Mutating a nanobody against a Borreliaceae plasmid partition protein

Target sequence: MRMIEGYSFYKVSEAQEILKNKFDYKITKSHLRYKLEVFECYIRIGNIMMIPEDFLKYLTLSLVLFKKNEKYKIEIKKEIKEKMPKFRELIKKG

Starting nanobody: DVQLVESGGGLVQPGGSLRLSCAASESLGDVHLLAWYRQGPGEQRELVAVIFSDPSIYYADSVKGRFTISRDNAKNMVYLLMSNLRPEDTAVYYCNRNRRGPWGQGTQVTVSS

In silico complex, binder last:
Amino acid sequence: MRMIEGYSFYKVSEAQEILKNKFDYKITKSHLRYKLEVFECYIRIGNIMMIPEDFLKYLTLSLVLFKKNEKYKIEIKKEIKEKMPKFRELIKKG
Amino acid sequence: DVQLVESGGGLVQPGGSLRLSCAASESLGDVHLLAWYRQGPGEQRELVAVIFSDPSIYYADSVKGRFTISRDNAKNMVYLLMSNLRPEDTAVYYCNRNRRGPWGQGTQVTVSS
């Protein structure tokens, strides 16, 4: 875990544990990496994917969304794109 | 295991309102995501609204502006306030944390003149 100005960022293994413990979402690391690519909700630093804590909830949507709910996925990706610049700036400063 | 029980359904006229309740058998304090679904006659179950504990909210397009999801962790309740009801809102309504179940009995909402 890495914290910058009160915002937490996680590696894939840490995000996996938080999803299991906080959100009751058991997901494999390979499936988690797939979802991170689909939603583009990570920042790459060297070889490491760093996930802003604020985006973990979006990964849990597969618990409640049916495959036909593609419009929700589009809305979520738009929200991530709007919010991501803030987290990229934070990571650069830290 | 948290069991969820739906209630508050009934027969209403078009344009009417109802508030559905989802009561948990145990504490909702550890429940970070909850959703309302509905299943109309001969239809597949569909997502209506989602609420997170932070409290982000998402609605199906067909109910945006008419339905409001909310939660009260102190009472272990999640609510769906339905306004300006239409005949196509007729369905059995369910609350759940997982699209795969297990499902409760649901609560029937019938919108008819």
């Amino acid at each position: 875990m890495r914290m910058i100005e009160g915002y937490s960022f996680y590696k894939v293994s840490e995000a996996q544990e938080i999803l299991k413990n906080k959100f009751d979402y058991k997901i494999t690391k390979s499936h988690l990496r797939y979802k991170l690519e689909v939603f583009e909700c990570y920042i790459r630093i060297g070889n490491i994917m760093m996930i802003p804590e604020d985006f973990l909830k979006y990964l849990t949507l597969s618990l409640v969304l049916f495959k036909k709910n593609e419009k929700y996925k589009i809305e979520i990706k738009k929200e991530i794109k709007e919010k991501m610049p803030k987290f990229r700036e934070l990571i650069k400063k830290g | 295991d948290v069991q969820l029980v739906e209630s508050g359904g009934g027969l209403v006229q078009p344009g009417g309102s109802l508030r559905l309740s989802c009561a948990a058998s145990e504490s909702l304090g550890d429940v970070h995501l909850l959703a309302w679904y509905r299943q109309g006659p001969g239809e597949q179950r569909e997502l209506v609204a989602v609420i997170f504990s932070d409290p982000s909210i998402y609605y199906a397009d067909s109910v945006k502006g008419r339905f409001t999801i909310s939660r009260d962790n102190a009472k272990n309740m999640v609510y769906l306030l339905m306004s300006n009801l239409r005949p196509e809102d007729t369905a059995v309504y369910y609350c759940n944390r997982n699209r795969r179940g297990p499902w409760g009995q649901g609560t029937q909402v019938t919108v008819s003149s």

The site is a mostly helical surface where the target's Phe23, Leu61, Val64, Leu65, Phe66, Tyr72 and Ile76 lie among charged residues, including Lys57, Lys71, Glu75 and Glu79. The nanobody meets it with all three CDR loops and part of its framework. All structures and outcomes here are computed, and none comes from an assay. Numbering is sequential along each chain rather than by an antibody scheme. Mutations are always in the binder, and each variant is compared with the parent, the best design so far.

With Val31→Ile, Tyr58→Trp and Asn98→Arg, the modelled interface improves. In CDR2, Trp58 keeps the tyrosine's hydrogen bond to target Glu79 and its packing on Tyr72 and Ile76, and also reaches target Tyr58, Leu61 and Phe66. The broader ring plausibly covers this hydrophobic patch better, though its effect is not isolated. Ile31 makes no steady contact and Arg98 only grazes the target. The pose shifts, moving binder Leu33 from target Val64 to Leu65 and pairing binder Glu46 with target Lys71. This becomes the parent.

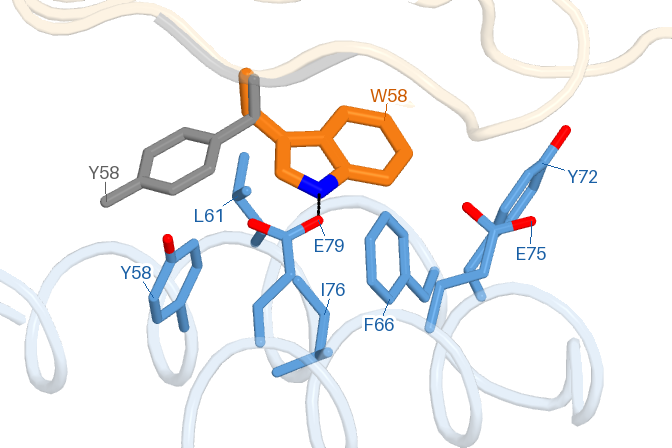
Tyr58→Trp near target Tyr58, Leu61, Phe66 and Glu79, with the old binder laid onto the new pose, the old side chain gray, the new one orange and target residues blue. Each close-up shows one of several predicted models, with close polar atoms joined by dashes; the text counts only contacts that most of the models share.

With His32→Glu, Ile57→Thr and Arg99→Asn, computed binding goes up. Arg99 in CDR3 sat close to target Lys67, like charge against like. Asn99 removes that likely repulsion and hydrogen-bonds to the backbone of target Leu65. Glu32 in CDR1 packs on target Lys22 and Phe23 as histidine did, and Thr57 has no steady partner. All three carry forward.

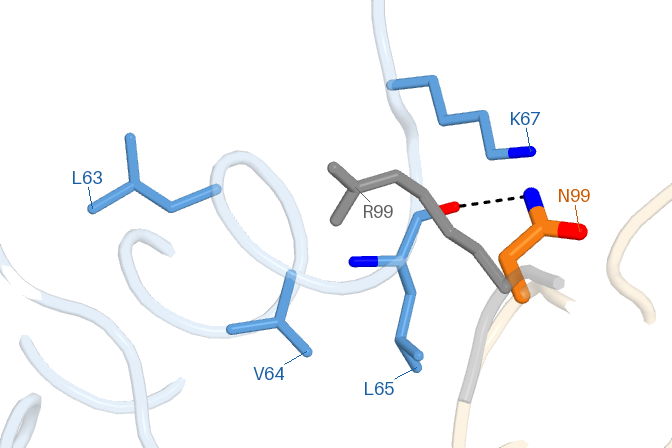
Arg99→Asn beside target Leu65 and Lys67.

Glu32→Tyr, Trp58→His and Asn99→Thr make the modelled interface deteriorate sharply. Tyr32 keeps the same partners, but the pose shifts. The smaller His58 hydrogen-bonds to target Tyr72 while losing Phe66, Ile76 and Glu79, and Thr99 lacks the asparagine's hydrogen bonds. Either loss could contribute.

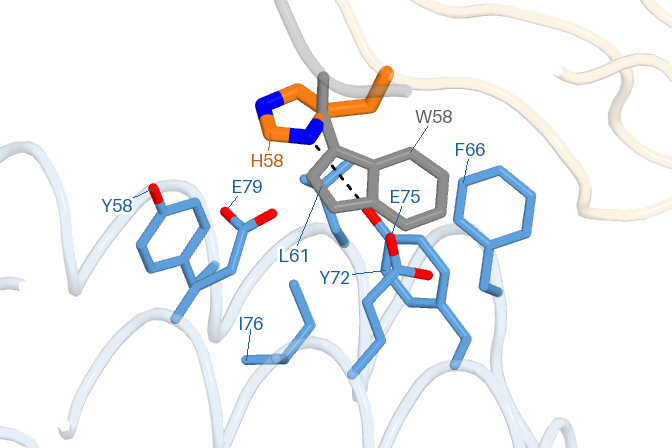
Trp58→His among target Tyr58, Leu61, Phe66, Tyr72 and Ile76.

For Glu32→Met, Val50→Arg, Trp58→Leu and Arg98→Gln, computed binding falls steeply, and no reliable pose emerges. Val50 lay against target Leu61 and Leu65, probably a poor place for a long charged side chain, and leucine offers less surface than Trp58.

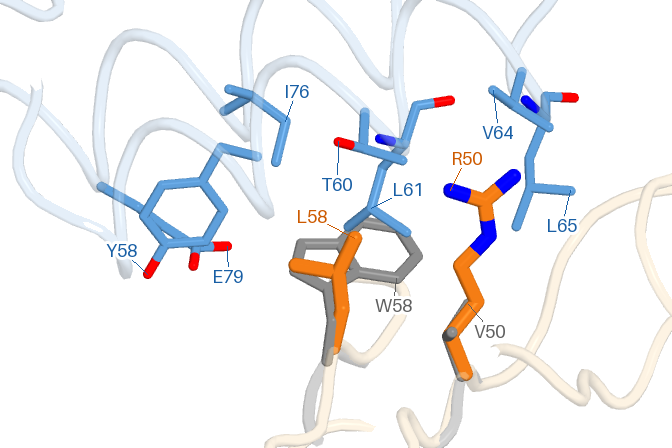
Trp58→Leu and Val50→Arg near target Leu61, Leu65 and Ile76, with the variant laid onto the parent's pose.

Glu32→His, Ser56→Thr, Trp58→Ile and Arg98→Gly send computed binding far down. The placement is too uncertain to read new contacts. Isoleucine cannot supply Trp58's hydrogen bond, and glycine removes the side chain that, in the parent, bonds to the backbone of target Phe23.

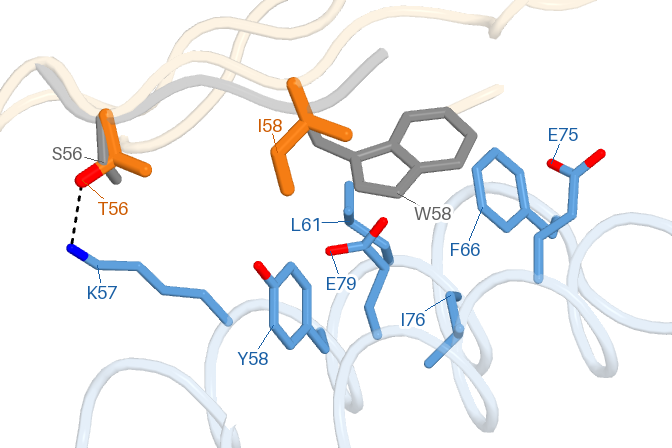
Trp58→Ile and Ser56→Thr with target Lys57, Leu61, Phe66 and Glu79.

After Glu32→Ser, Arg98→Tyr and Asn99→Lys, the modelled interface is much poorer. Ser32 bonds to the backbone of target Lys22, Tyr98 trades the Phe23 backbone for Asp24, and Lys99 bonds along the backbone at Ser62, Leu63 and Leu65. However, the pose shifts, and binder Leu33 and Val50 leave target Leu65. The new polar contacts apparently do not repay that packing.

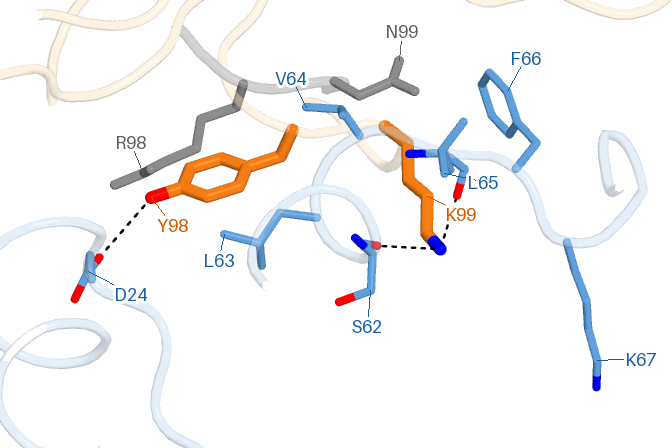
Asn99→Lys and Arg98→Tyr with target Asp24 and Ser62 through Lys67.

With Asp54→Val, Ser56→Asp, Arg97→Leu and Arg98→Phe, computed binding drops heavily and the pose is unresolved. Valine cannot keep Asp54's salt bridge to target Lys57, nor phenylalanine Arg98's hydrogen bond. Arg97 only brushed target Leu65, and whether Asp56 could take over at Lys57 is unknown.

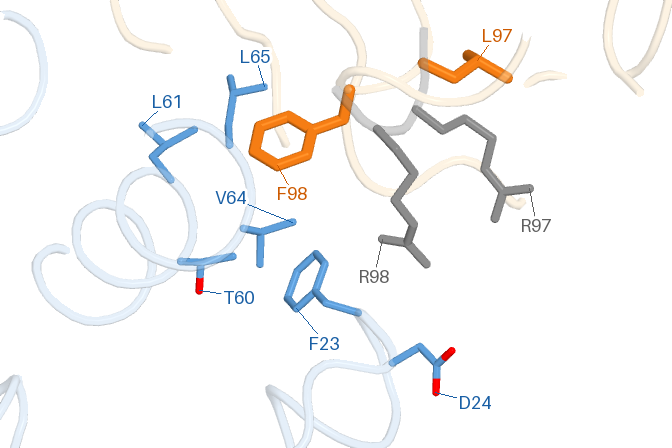
Arg98→Phe and Arg97→Leu near target Phe23, Asp24, Val64 and Leu65.

The modelled interface under Val50→Leu, Phe52→Trp and Asn99→Ser deteriorates markedly. Leu50, though larger, only skims target Leu61. Trp52 gains a hydrogen bond to target Thr60 but loses Phe23, and Ser99 packs on Val64 and Phe66 without asparagine's bonds. In the shifted pose, binder Leu33 and Leu47 also leave target Leu65, suggesting that the added bulk fits poorly.

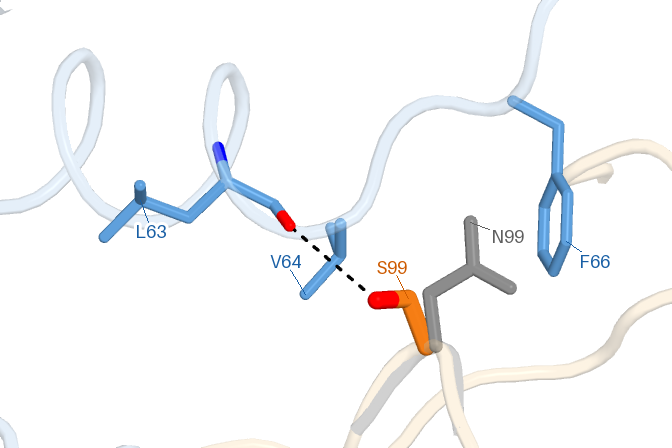
Asn99→Ser near target Leu63, Val64 and Phe66, with the old binder laid onto the new pose.

Glu32→Gln, Trp58→Leu and Tyr59→Asn lower computed binding greatly, leaving no trustworthy pose. Glutamine resembles glutamate in shape, and Tyr59 scarcely met target Glu75 and Glu79, so the missing tryptophan ring is the likeliest cause.

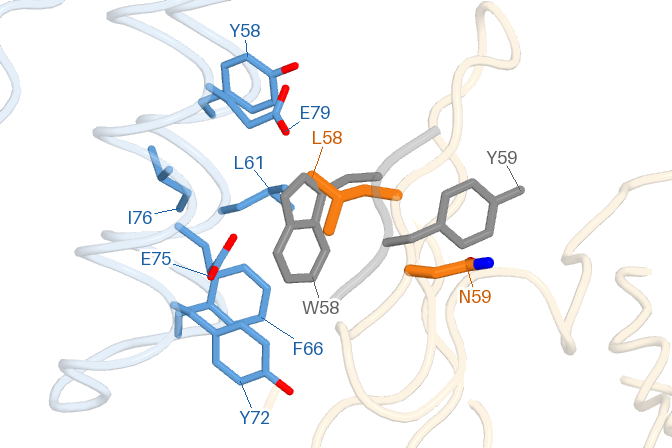
Trp58→Leu and Tyr59→Asn by target Phe66, Tyr72, Glu75 and Glu79.

With Asp54→Asn, Ser56→Ile, Tyr59→Ile and Arg97→Leu, the modelled interface deteriorates severely. Asn54 loses the salt bridge to target Lys57, while Ile56 packs on that lysine and target Asp54 without serine's hydrogen bond. Ile59 and Leu97 have no steady contacts, and binder Trp58 loses its bond to target Glu79. The lysine seems to prefer polar partners.

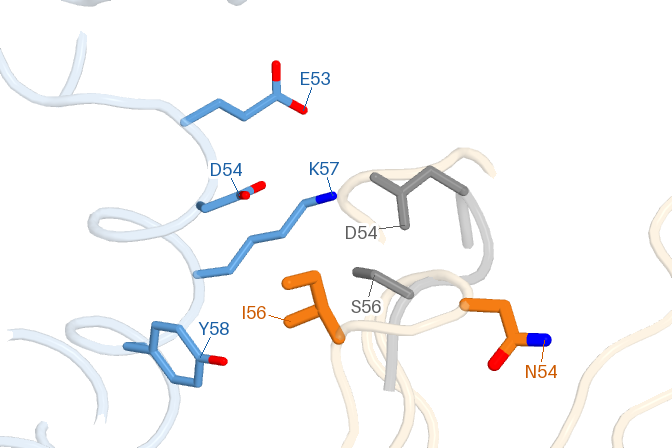
Ser56→Ile and Asp54→Asn facing target Glu53, Asp54 and Lys57.

For Glu32→Gly, Phe52→Ala and Tyr59→Trp, computed binding goes down a long way. Phe52 spanned target Phe23, Lys57 and Leu61, whereas alanine just grazes Lys57. Gly32 and Trp59 hold no steady contact. The pose shifts and binder Ile31 reaches target Phe23, apparently too little to replace the lost packing.

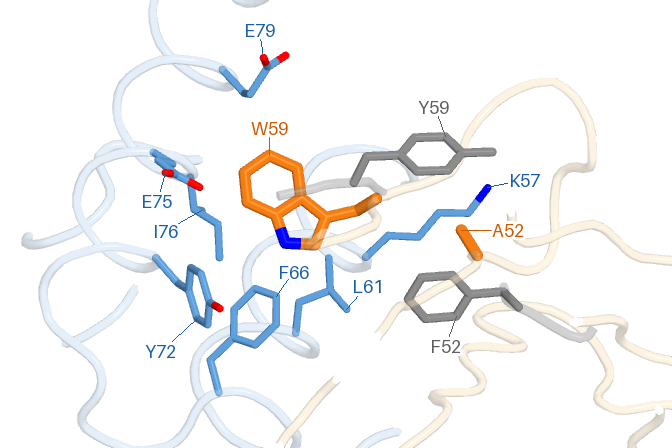
Phe52→Ala and Tyr59→Trp with target Lys57, Leu61, Glu75 and Glu79.

Glu32→His, Ser56→Thr, Trp58→Phe and Gly101→Pro leave the modelled interface far weaker. His32 and Thr56 preserve their predecessors' contacts, and Pro101 has none, though it may constrain the loop. Phe58 still packs on target Leu61, Phe66 and Ile76 but loses Tyr58, Tyr72 and Glu79. Aromaticity alone seems insufficient without tryptophan's breadth and ring NH.

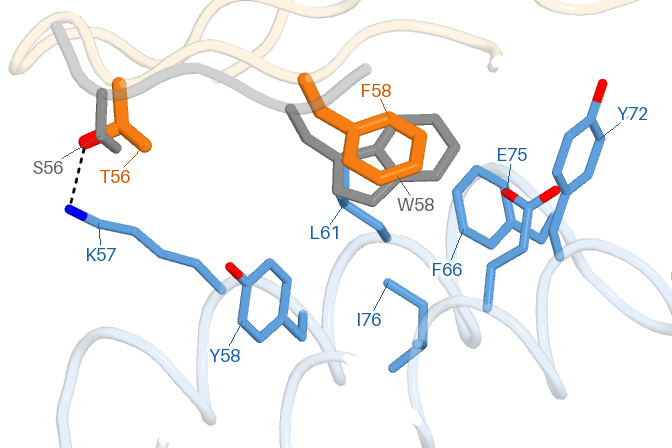
Trp58→Phe and Ser56→Thr with target Lys57, Tyr58, Leu61, Phe66 and Tyr72.

After Leu33→Lys, Phe52→Leu, Asp54→Asn and Tyr59→Thr, computed binding plunges, with no dependable pose. Lysine puts a charge where Leu33 packed on target Phe23 and Leu65. The ring at 52 and the charge at 54 also go, so there are several plausible causes.

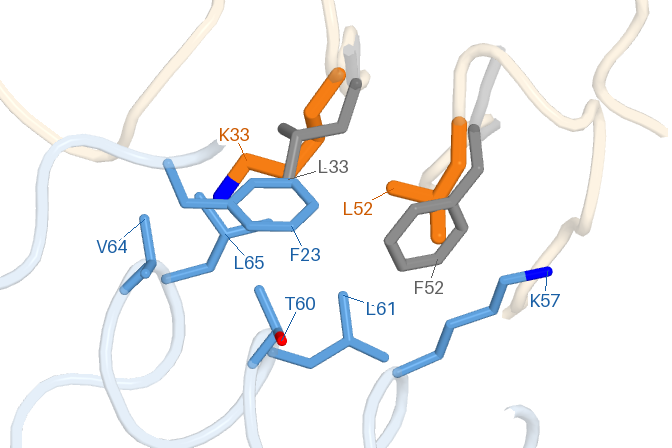
Phe52→Leu and Leu33→Lys near target Phe23, Lys57, Leu61 and Leu65, with the variant laid onto the parent's pose.

Trp58→Met, Tyr59→His and Asn99→Asp cut computed binding drastically, and the pose is uncertain. Flexible methionine probably cannot stand in for a broad ring. Aspartate might suit target Lys67, but it lacks the amide NH with which asparagine can bond to a backbone carbonyl.

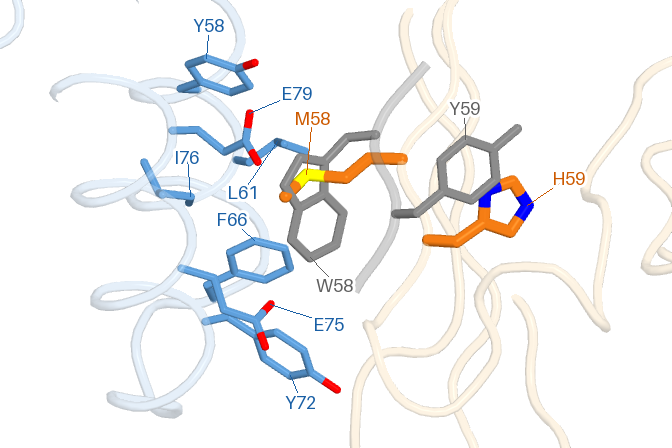
Trp58→Met and Tyr59→His among target Leu61, Phe66, Tyr72 and Glu79.

With Leu28→Ile, Gly29→Phe, Pro55→Gly and Arg100→Glu, the modelled interface improves. Positions 28, 29 and 55 make no steady contact before or after, and Glu100 in CDR3 newly brushes target Lys67. Reversing the charge near that lysine may help, as may changes in loop shape, but the contacts explain little. This becomes the parent.

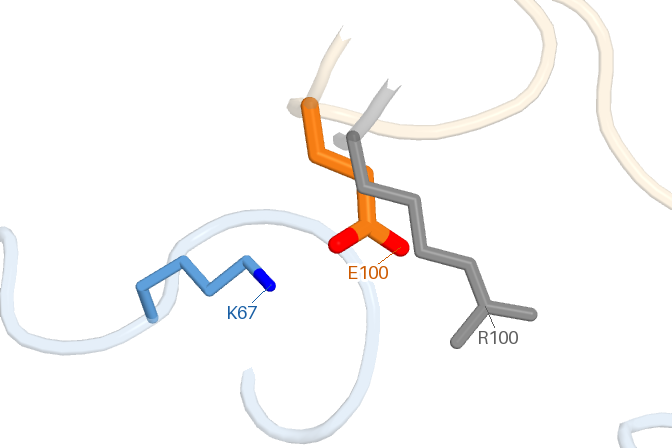
Arg100→Glu beside target Lys67.

Glu32→Tyr, Leu34→Ile, Gly55→Pro and Asn99→Ser bring computed binding down substantially. Tyr32 retains target Lys22 and Phe23, while Ile34 and Pro55 have no steady partners. Ser99 bonds to the backbone of target Val64 instead of Leu65, and binder Phe52 loses target Phe23. These small changes do not clearly account for so large a fall.

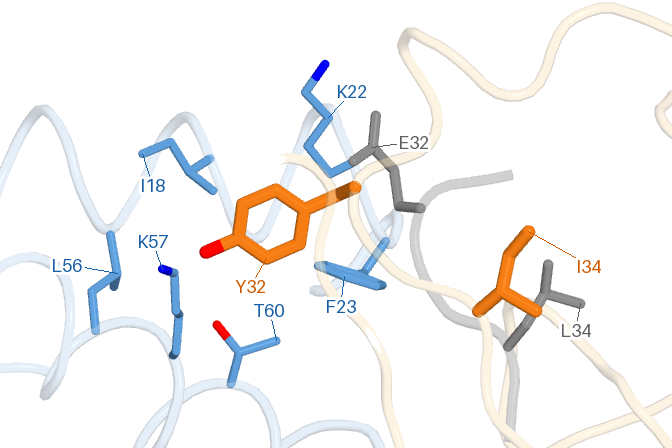
Glu32→Tyr and Leu34→Ile near target Ile18, Lys22 and Phe23.

With Phe52→Trp, Arg97→His and Arg98→Phe, the modelled interface deteriorates greatly. Trp52 keeps phenylalanine's partners and adds a hydrogen bond to target Thr60, and His97 only grazes Val64. Phe98 loses the bond to the target's Phe23 backbone, while binder Leu33 leaves target Leu65 and binder Leu47 stops packing on Phe66 and Tyr72. These losses presumably outweigh the gain.

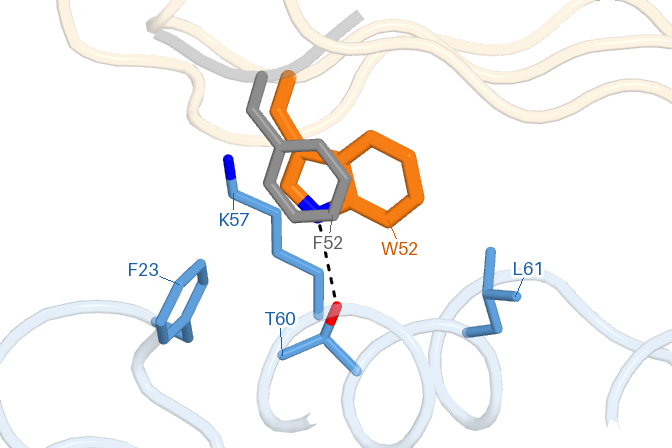
Phe52→Trp among target Phe23, Lys57, Thr60 and Leu61.

The best design is the one that introduced Glu100. It carries Leu28→Ile, Gly29→Phe, Val31→Ile, His32→Glu, Pro55→Gly, Ile57→Thr, Tyr58→Trp, Asn98→Arg, Arg99→Asn and Arg100→Glu. Its computed binding is far above the start's, and its interface is predicted with confidence.

Final sequence: DVQLVESGGGLVQPGGSLRLSCAASESIFDIELLAWYRQGPGEQRELVAVIFSDGSTWYADSVKGRFTISRDNAKNMVYLLMSNLRPEDTAVYYCNRRNEGPWGQGTQVTVSS

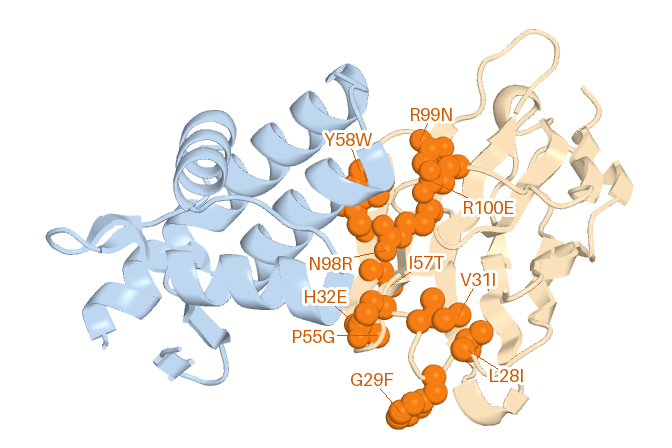
The final complex, target pale blue and binder pale orange, with side chains that differ from the start as orange spheres.

Since mutations always came in groups, the preferences at single positions are inferences. The predictions favor a hydrophobic centre, with binder Trp58 spanning target Tyr58, Leu61, Phe66, Tyr72 and Ile76 and bonding to Glu79. Binder Leu33, Leu47 and Val50 gather around target Leu65, and binder Phe52 covers target Phe23 and Leu61.

Around that centre, the predictions favor matched polar groups. Binder Asp54 and Ser56 hold target Lys57, while framework Glu46, Asp61 and Lys64 pair with target Lys71, Lys78 and Glu79, respectively. Binder Arg98 and Asn99 bond to the target backbone at Phe23 and Leu65, and binder Glu32 rests on target Lys22 and Phe23. The changes to avoid are a smaller side chain at binder position 58, a larger or smaller one at 52, charge at 33 or 50, loss of the acid at 54 or the arginine at 98, and positive charge at 99 or 100 near target Lys67. Extra hydrogen bonds appear to be a poor trade when they cost the packing on target Leu65.